Interviewer: The target is a FimB/Mfa2 family fimbrial subunit from Legionella: MSEKQGGFFDKKPMTGKQRLFKMLEDGDSGIKVAEFDTFPMTHDDVVRLEKIIRKNTSVEVISLIDCNLSSEHLEILARAVLSNQTLQKFQVELFHDCSARVCNLMSLVQSHLMKNMSLIRRSASSEDEQLMKTICV

The starting binder is a nanobody: QVQLQESGGGLVQPGGSLRLSCAASGSNVVFNTMGWYRQAPGKQRELVAAISINGFEYYADSVKGRFTISRDNAKNTVYLQMNSLKPEDTAVYYCTAFSRSGRKLYWGQGTQVTVSS

Folding the sequences together gives this model.
């Protein structure tokens, strides 16, 4: 994948995050793992990712560790994950003071992703167990 | 050990109603989430509705306003009231129960719902 920016003024490089967004929006990219770790997500970024999750059928892992997500953003993403049929892992950090609504939605996400993982269990059995420890109680 | 038994499926005309029930038996497992998935021929299994132990409800967009999920925690039973049924709702419906402490998702054997005139 090469950058398609021209000119010196246009040479602000597309970040790894922005490139990943573009690849995920292009549903033919075949990307299986989307790691957004350590990237602060703006509201526009969250809405963009929500749309990707609702439509993309190839991505299997989305990781959002250390992305400074708000409770509102987590709710948006959780609802998108619940509508997705092919995602196997959704990694986020939840703080001990998360809202009851976020905890309820993440508990549903946990059960939903376990359903997806049970359909392909042999390919990811040990990772499946580790993924579940990131879910809020 | 844990067994989920669905009931209430069947044949119904468009616009009709059915009520699915699913009882969990076989241990004192605490279920954080109980719910319903469905699978039509040639399609992937999809989440229809789910309910947490605290009563938080989720519905897929395709059934929102027509289906109502509820649970009786004392009986370890989940219900799905299905109203205004459409041919597109025809599928095998699977009950699920998820235990976070046990890290285990349980499935029923499925019950057929057929909406046809």
């Amino acid at each position: 994948m090469s950058e398609k920016q021209g000119g010196f003024f246009d040479k602000k490089p597309m970040t790894g995050k922005q490139r990943l967004f573009k690849m995920l929006e292009d549903g033919d990219s075949g990307i299986k793992v989307a790691e957004f770790d350590t990237f602060p997500m703006t509201h526009d970024d969250v809405v963009r990712l929500e749309k990707i999750i609702r439509k993309n059928t190839s991505v299997e892992v989305i990781s959002l560790i250390d992305c400074n997500l708000s409770s509102e953003h987590l709710e948006i993403l959780a609802r998108a994950v619940l509508s997705n049929q092919t995602l196997q892992k959704f990694q986020v950090e939840l703080f001990h003071d998360c809202s009851a609504r976020v905890c309820n939605l993440m508990s549903l996400v946990q059960s939903h992703l376990m359903k997806n993982m049970s359909l392909i269990r042999r390919s990811a059995s040990s990772e499946d167990e580790q993924l579940m420890k990131t879910i809020c109680v | 050990q844990v067994q989920l038994q669905e009931s209430g499926g069947g044949l119904v005309q468009p616009g009709g109603s059915l009520r699915l029930s699913c009882a969990a038996s076989g241990s004192n497992v605490v279920f954080n989430t109980m719910g319903w998935y469905r699978q039509a021929p040639g399609k992937q299994r999809e989440l229809v509705a789910a309910i947490s132990i605290n009563g938080f409800e989720y519905y897929a967009d395709s059934v929102k306003g027509r289906f109502t999920i509820s649970r009786d925690n004392a009986k370890n039973t989940v219900y799905l009231q299905m109203n205004s049924l459409k041919p597109e709702d025809t599928a095998v419906y699977y009950c699920t129960a998820f235990s976070r402490s046990g890290r285990k998702l349980y499935w029923g054997q499925g019950t057929q719902v057929t909406v046809s005139s």

Where do they meet?

Designer: Mostly along target helices. In the binder's loops, T33 of CDR1 and A50, F56 and Y58 of CDR2 gather around target L108, while F98 of CDR3 lies against target Q110, S111 and M114. In the framework, Y37 hydrogen-bonds to target H112 and L47 rests on target L82. Numbering is sequential along each chain, with no antibody scheme. All these structures and outcomes are computed predictions, untested by experiment.

Interviewer: Each trial is compared with the reference, the best design so far. Is F98→L bad news for binding?

Designer: Yes, predicted binding suffers. Leucine still meets target Q110, S111 and M114. Elsewhere, binder S52 gains a hydrogen bond to target N104, and binder R100 loses one to target S107. The aromatic ring may cover this stretch of helix better than the smaller leucine.

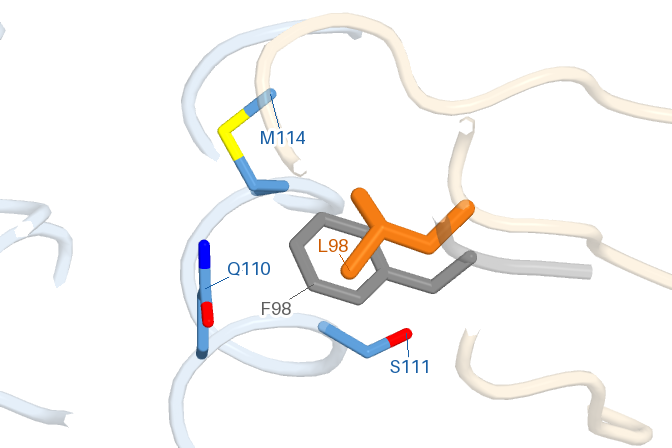
F98→L beside target Q110, S111 and M114, with the old side chain gray, the new one orange and target residues blue. The close-ups each come from a single predicted structure, whose polar contacts are dashed; a bond that most other predictions lack is treated as absent in the text.

Interviewer: Is F56→L predicted to improve on the reference?

Designer: No, it is a large step backward. Phenylalanine spans target R101, N104, L105 and L108, whereas the leucine variant cannot be placed reliably on the target. That suggests hydrophobicity alone is insufficient here, and the broad, flat ring matters.

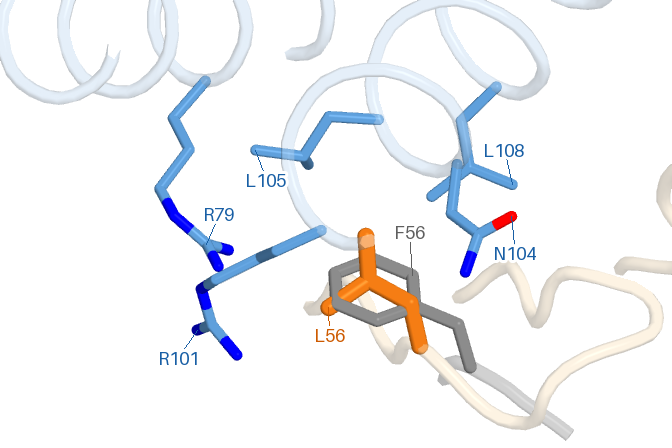
F56→L beside target R101, N104, L105 and L108.

Interviewer: By your best estimate, does Y58→R strengthen, weaken or preserve binding?

Designer: It weakens it greatly, by this prediction. Tyrosine lies against target L82 and L108, and with arginine no dependable binding arrangement emerges. A flexible, charged side chain is probably a poor match for those leucines.

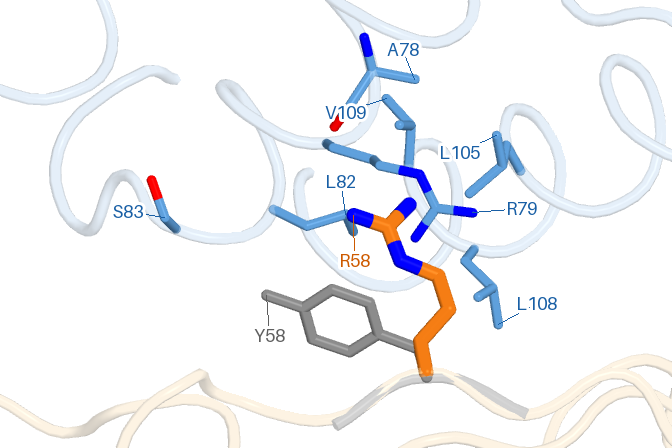
Y58→R, laid onto the earlier design's pose, near target L82, L105 and L108.

Interviewer: Does R103→D give the target a stronger partner?

Designer: No, a far weaker one is predicted. This CDR3 arginine rests against target M132, and the aspartate variant has no convincing placement. Reversing the charge near target D128 and E129 could be unfavorable, but the contacts don't establish that.

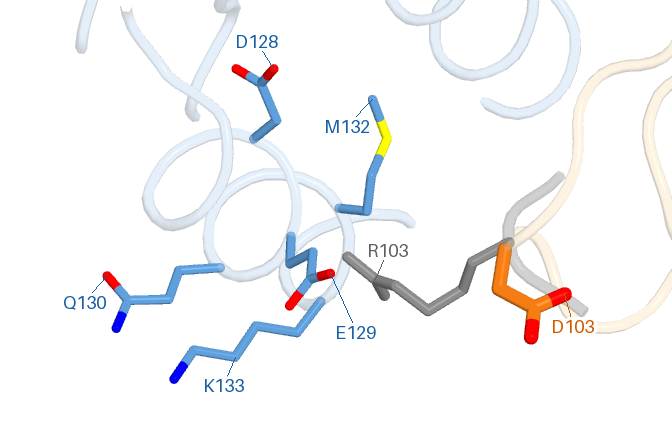
R103→D, laid onto the earlier design's pose, near target D128, E129 and M132.

Interviewer: Frankly, is R103→K bad news?

Designer: Yes, modelled binding suffers badly. Lysine keeps the positive charge, yet the complex again becomes uncertain, so charge alone cannot be the explanation. Arginine's particular fit against target M132 may matter in this reference.

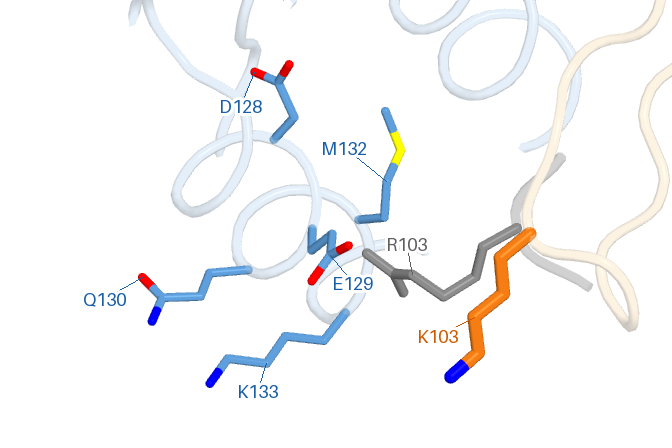
R103→K, laid onto the earlier design's pose, near target E129, M132 and K133.

Interviewer: Is T33→G an improvement on the reference?

Designer: No, the prediction is a large step backward. This CDR1 threonine touches target L108, and with glycine the binder has no reliable position. Removing the side chain probably leaves that leucine less covered and may loosen the loop.

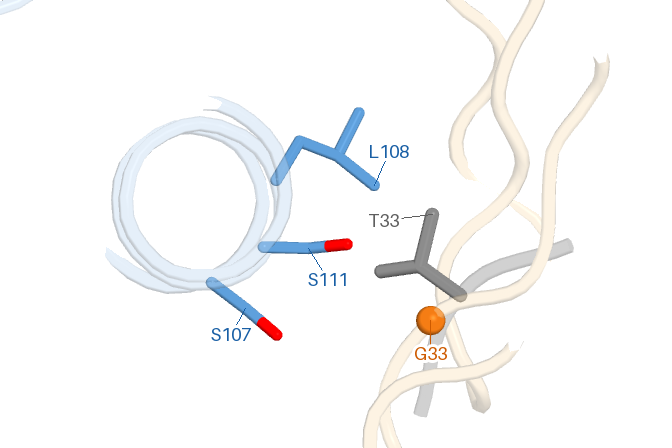
T33→G beside target S107, L108 and S111.

Interviewer: What is your estimate for S52→V: stronger, weaker or unchanged binding?

Designer: Stronger, as computed. Serine in CDR2 only grazes target N104, while valine settles against target L108, plausibly extending the hydrophobic cover over it. Binder N32 and N54 gain hydrogen bonds to target S107 and N104 respectively, and binder R100 loses its bond to S107. This variant becomes the reference.

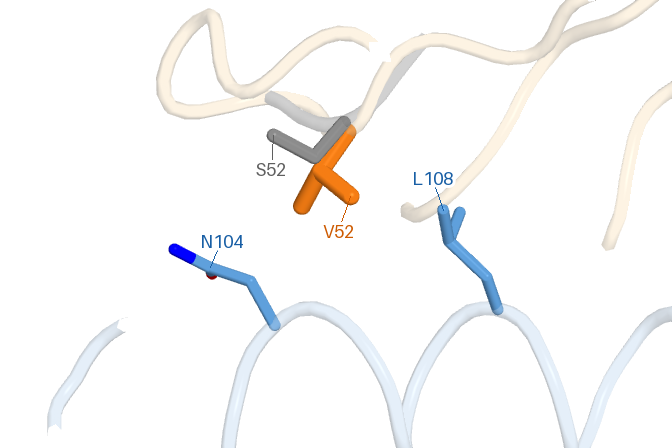
S52→V beside target N104 and L108.

Interviewer: Does Y58→K make a stronger partner than this reference?

Designer: No, a much weaker one is expected. The ring that meets target L82 and L108 is gone, and no trustworthy complex emerges. As with arginine, the likely trouble is a charged chain facing a nonpolar patch.

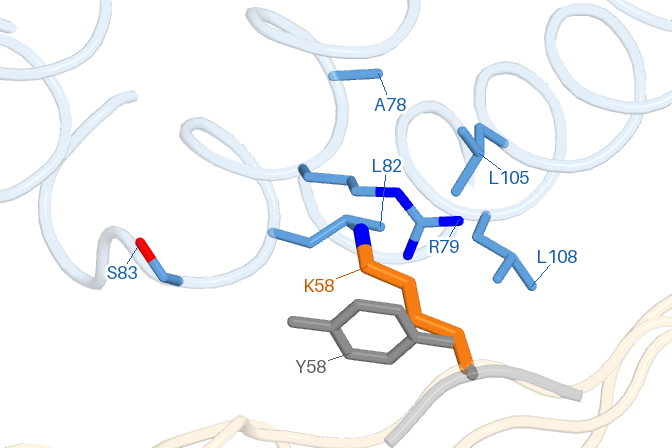
Y58→K, laid onto the earlier design's pose, near target R79, L82 and L108.

Interviewer: Is Y58→W bad news for binding?

Designer: No, the prediction is neutral, so tyrosine stays. Tryptophan meets the same target leucines, L82 and L108, suggesting that another aromatic ring can do the job. The hydrogen bond to target S107 passes from binder N32 to R100, and binder K64 no longer sits close to the like-charged target R79, with no clear net benefit.

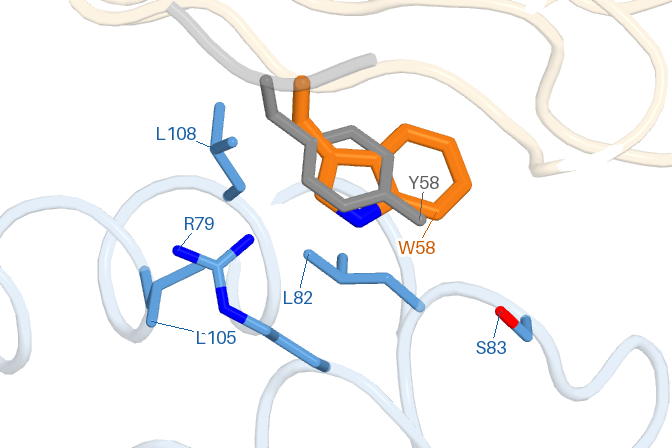
Y58→W beside target R79, L82 and L108.

Interviewer: Is the binder swap L105→M predicted to be an improvement?

Designer: No, it is roughly equal, and leucine stays. This CDR3 leucine only brushes target S111 and M114. Methionine sits more firmly against S111, but binder N32 loses its hydrogen bond to target S107. The changes may offset each other.

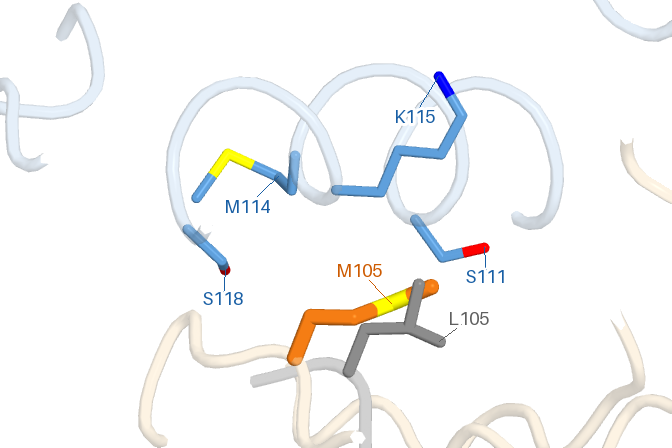
Binder L105→M beside target S111, M114 and K115.

Interviewer: Would you expect R103→V to strengthen, weaken or preserve binding?

Designer: Preserve it, by this prediction, so the reference stands. Here the arginine only skims target Q110 and M114, and valine makes no lasting contact. Arginine no longer rests on target M132 as it does in the starting design, which may explain why it can now be replaced.

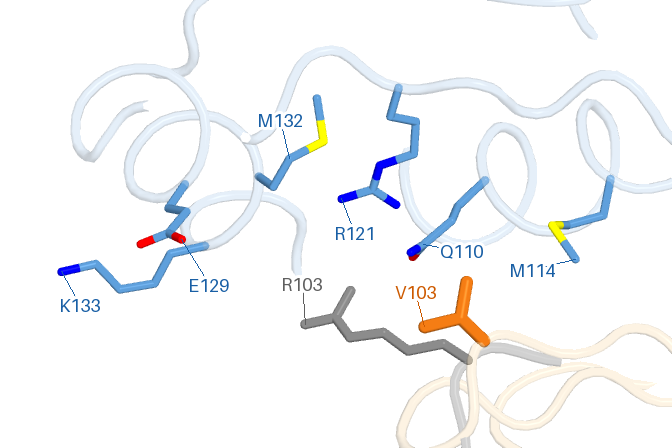
R103→V with target Q110, M114 and M132.

Interviewer: Does V30→T + T33→V + R100→S give the target a stronger partner?

Designer: Yes, a stronger one is predicted, and all three swaps enter the reference. Binder position 30 has no stable contact before or after. V33 keeps threonine's contacts with target L108 and S111 and adds S107. Binder R100 leans on target C136, whereas serine just grazes target Q110. Binder N32 loses its hydrogen bond to target S107, and binder A50 its contact with L108. Valine replaces threonine's hydroxyl with a methyl, which may suit the neighboring leucine, but no single swap can take the credit.

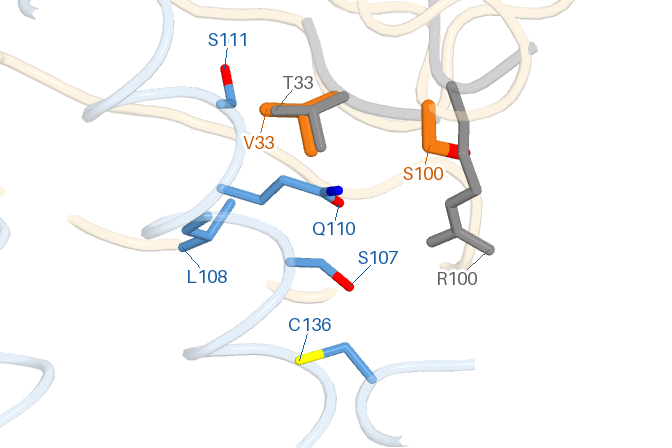
T33→V + R100→S with target S107, L108, Q110, S111 and C136.

Interviewer: Plainly, is R103→G bad news?

Designer: No, computed binding is about the same, and arginine stays. Both residues make only glancing contact with target M114. Since the whole side chain can go, it probably contributes little in this reference.

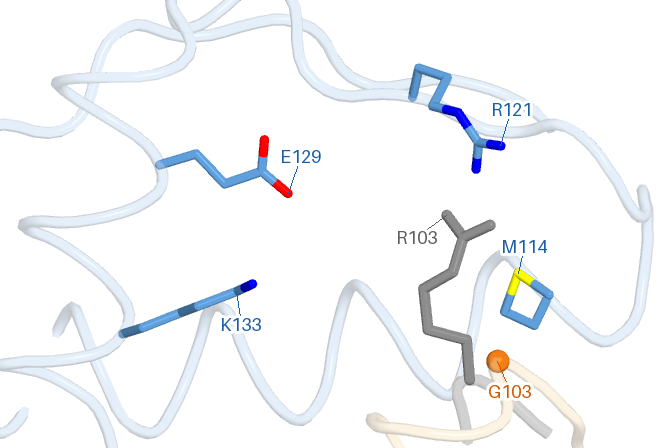
R103→G with target M114, R121, E129 and K133.

Interviewer: Does F56→L + Y58→G + S100→Y improve on the reference?

Designer: No, it is predicted to be a large step backward, with no credible placement. The swaps remove the CDR2 rings covering target L82, R101, N104, L105 and L108, and add bulk where serine brushes target Q110. F56→L is already damaging alone in the starting design, so it is a likely contributor, though the effects cannot be separated here.

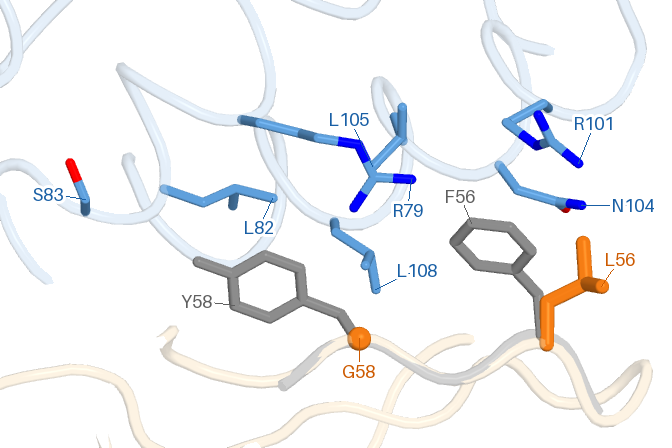
F56→L + Y58→G, laid onto the earlier design's pose, near target L82, R101, N104, L105 and L108.

Interviewer: What is your best estimate for N54→D + F98→Y + S100→N?

Designer: It weakens binding, as modelled. Binder D54 keeps the hydrogen bond to target N104, and Y98 keeps the ring's contacts with target Q110, S111 and M114. The light touch at binder position 100 shifts from target Q110 to S107. Binder V52 gains contact with target N104, while binder E46 loses target Q85. Burying a new charge or hydroxyl could be costly, but these contacts don't clearly explain the decline.

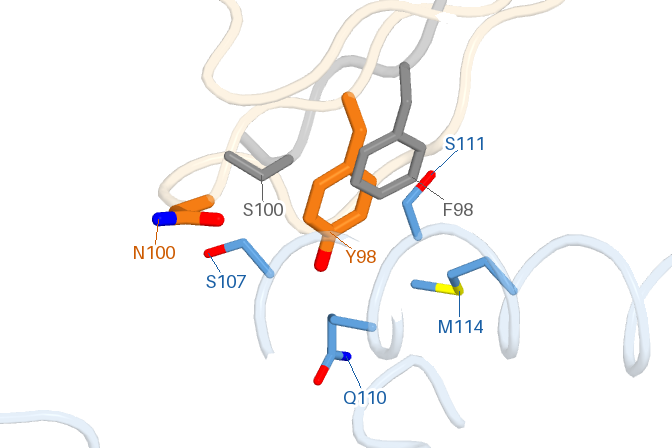
F98→Y + S100→N with target S107, Q110, S111 and M114.

Interviewer: Does N54→W + S100→G + R103→K make a stronger partner?

Designer: No, a far weaker one is predicted. None of the new residues holds a contact. Binder N54's hydrogen bond to target N104 disappears, along with the faint touches of S100 on target Q110 and R103 on target M114. Losing that bond is a plausible cause, as is a floppier CDR3, but this trial isolates neither.

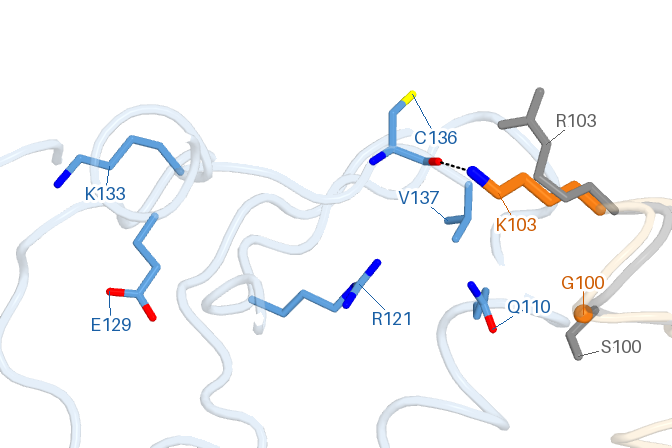
S100→G + R103→K with target Q110, R121, E129 and C136.

Interviewer: Is Y58→H bad news for binding?

Designer: No, it is neutral news in the prediction, and tyrosine stays. Histidine retains the contacts with target L82 and L108. Though smaller and fairly polar, it still offers a flat ring, which seems to be what this patch favors.

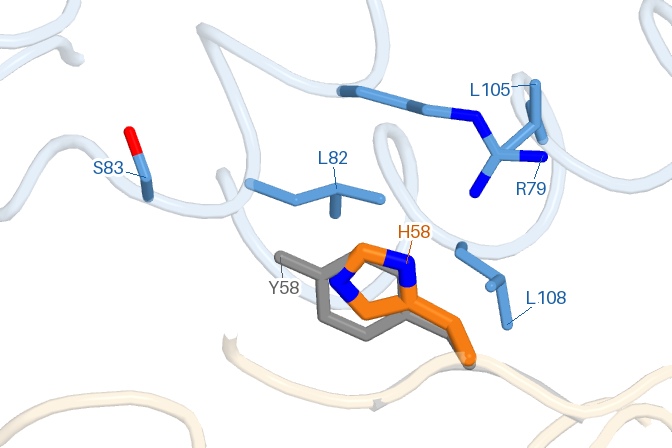
Y58→H beside target L82, L105 and L108.

Interviewer: Is R103→M predicted to be an improvement on the reference?

Designer: No, it is roughly equal and is not carried forward. Methionine lies against target Q110, whereas arginine only skims target M114. The new contact brings no clear gain, consistent with a position that is now peripheral.

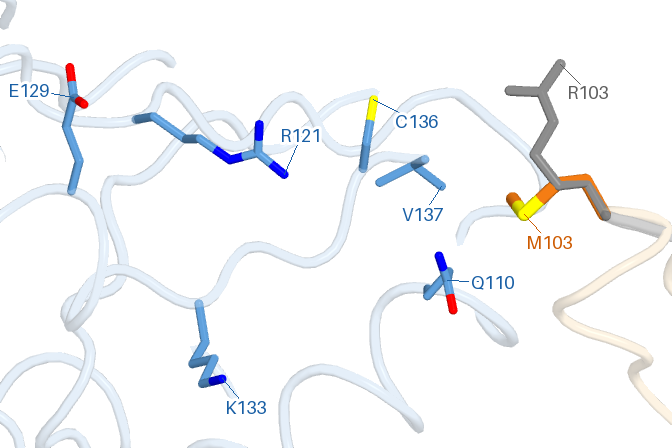
R103→M with target Q110, R121, E129 and K133.

Interviewer: Which design is best overall?

Designer: The one carrying V30→T + T33→V + S52→V + R100→S. It is predicted to be far better than the start, with a confidently modelled interface: QVQLQESGGGLVQPGGSLRLSCAASGSNVTFNVMGWYRQAPGKQRELVAAIVINGFEYYADSVKGRFTISRDNAKNTVYLQMNSLKPEDTAVYYCTAFSSSGRKLYWGQGTQVTVSS

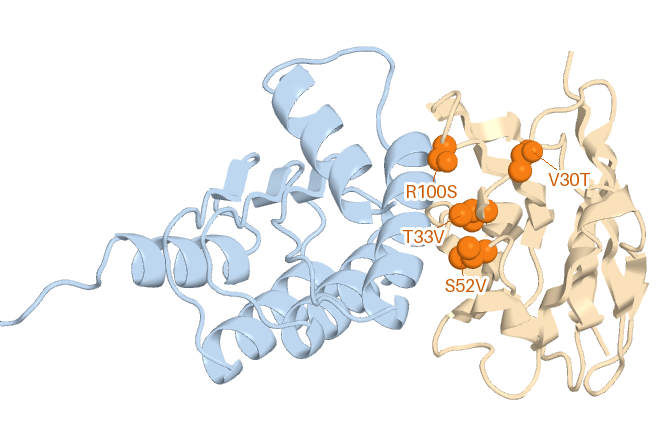
The final complex, with the target pale blue, the binder pale orange and side chains that differ from the start as orange spheres.

Interviewer: What does this target want from a binder?

Designer: The predictions favor nonpolar cover around target L108. On the binder, that means valine at 52, phenylalanine at 56 and an aromatic ring at 58, where tyrosine, tryptophan and histidine fare alike. Valine at 33 fits this picture, though its support comes from a combined trial. Nearby, they favor binder F98 across target Q110, S111 and M114, and binder N54 hydrogen-bonding to target N104. The framework also takes part, although no trial varies it: Y37 meets target H112, L47 meets target L82, and Q44 and E46 meet target Q85.

They argue against leucine at binder positions 56 or 98, glycine at 33, and arginine or lysine at 58. Position 103 appears to depend on context: aspartate and lysine fare badly in the starting design, while valine, glycine and methionine are tolerated in later references, where it has little contact with the target.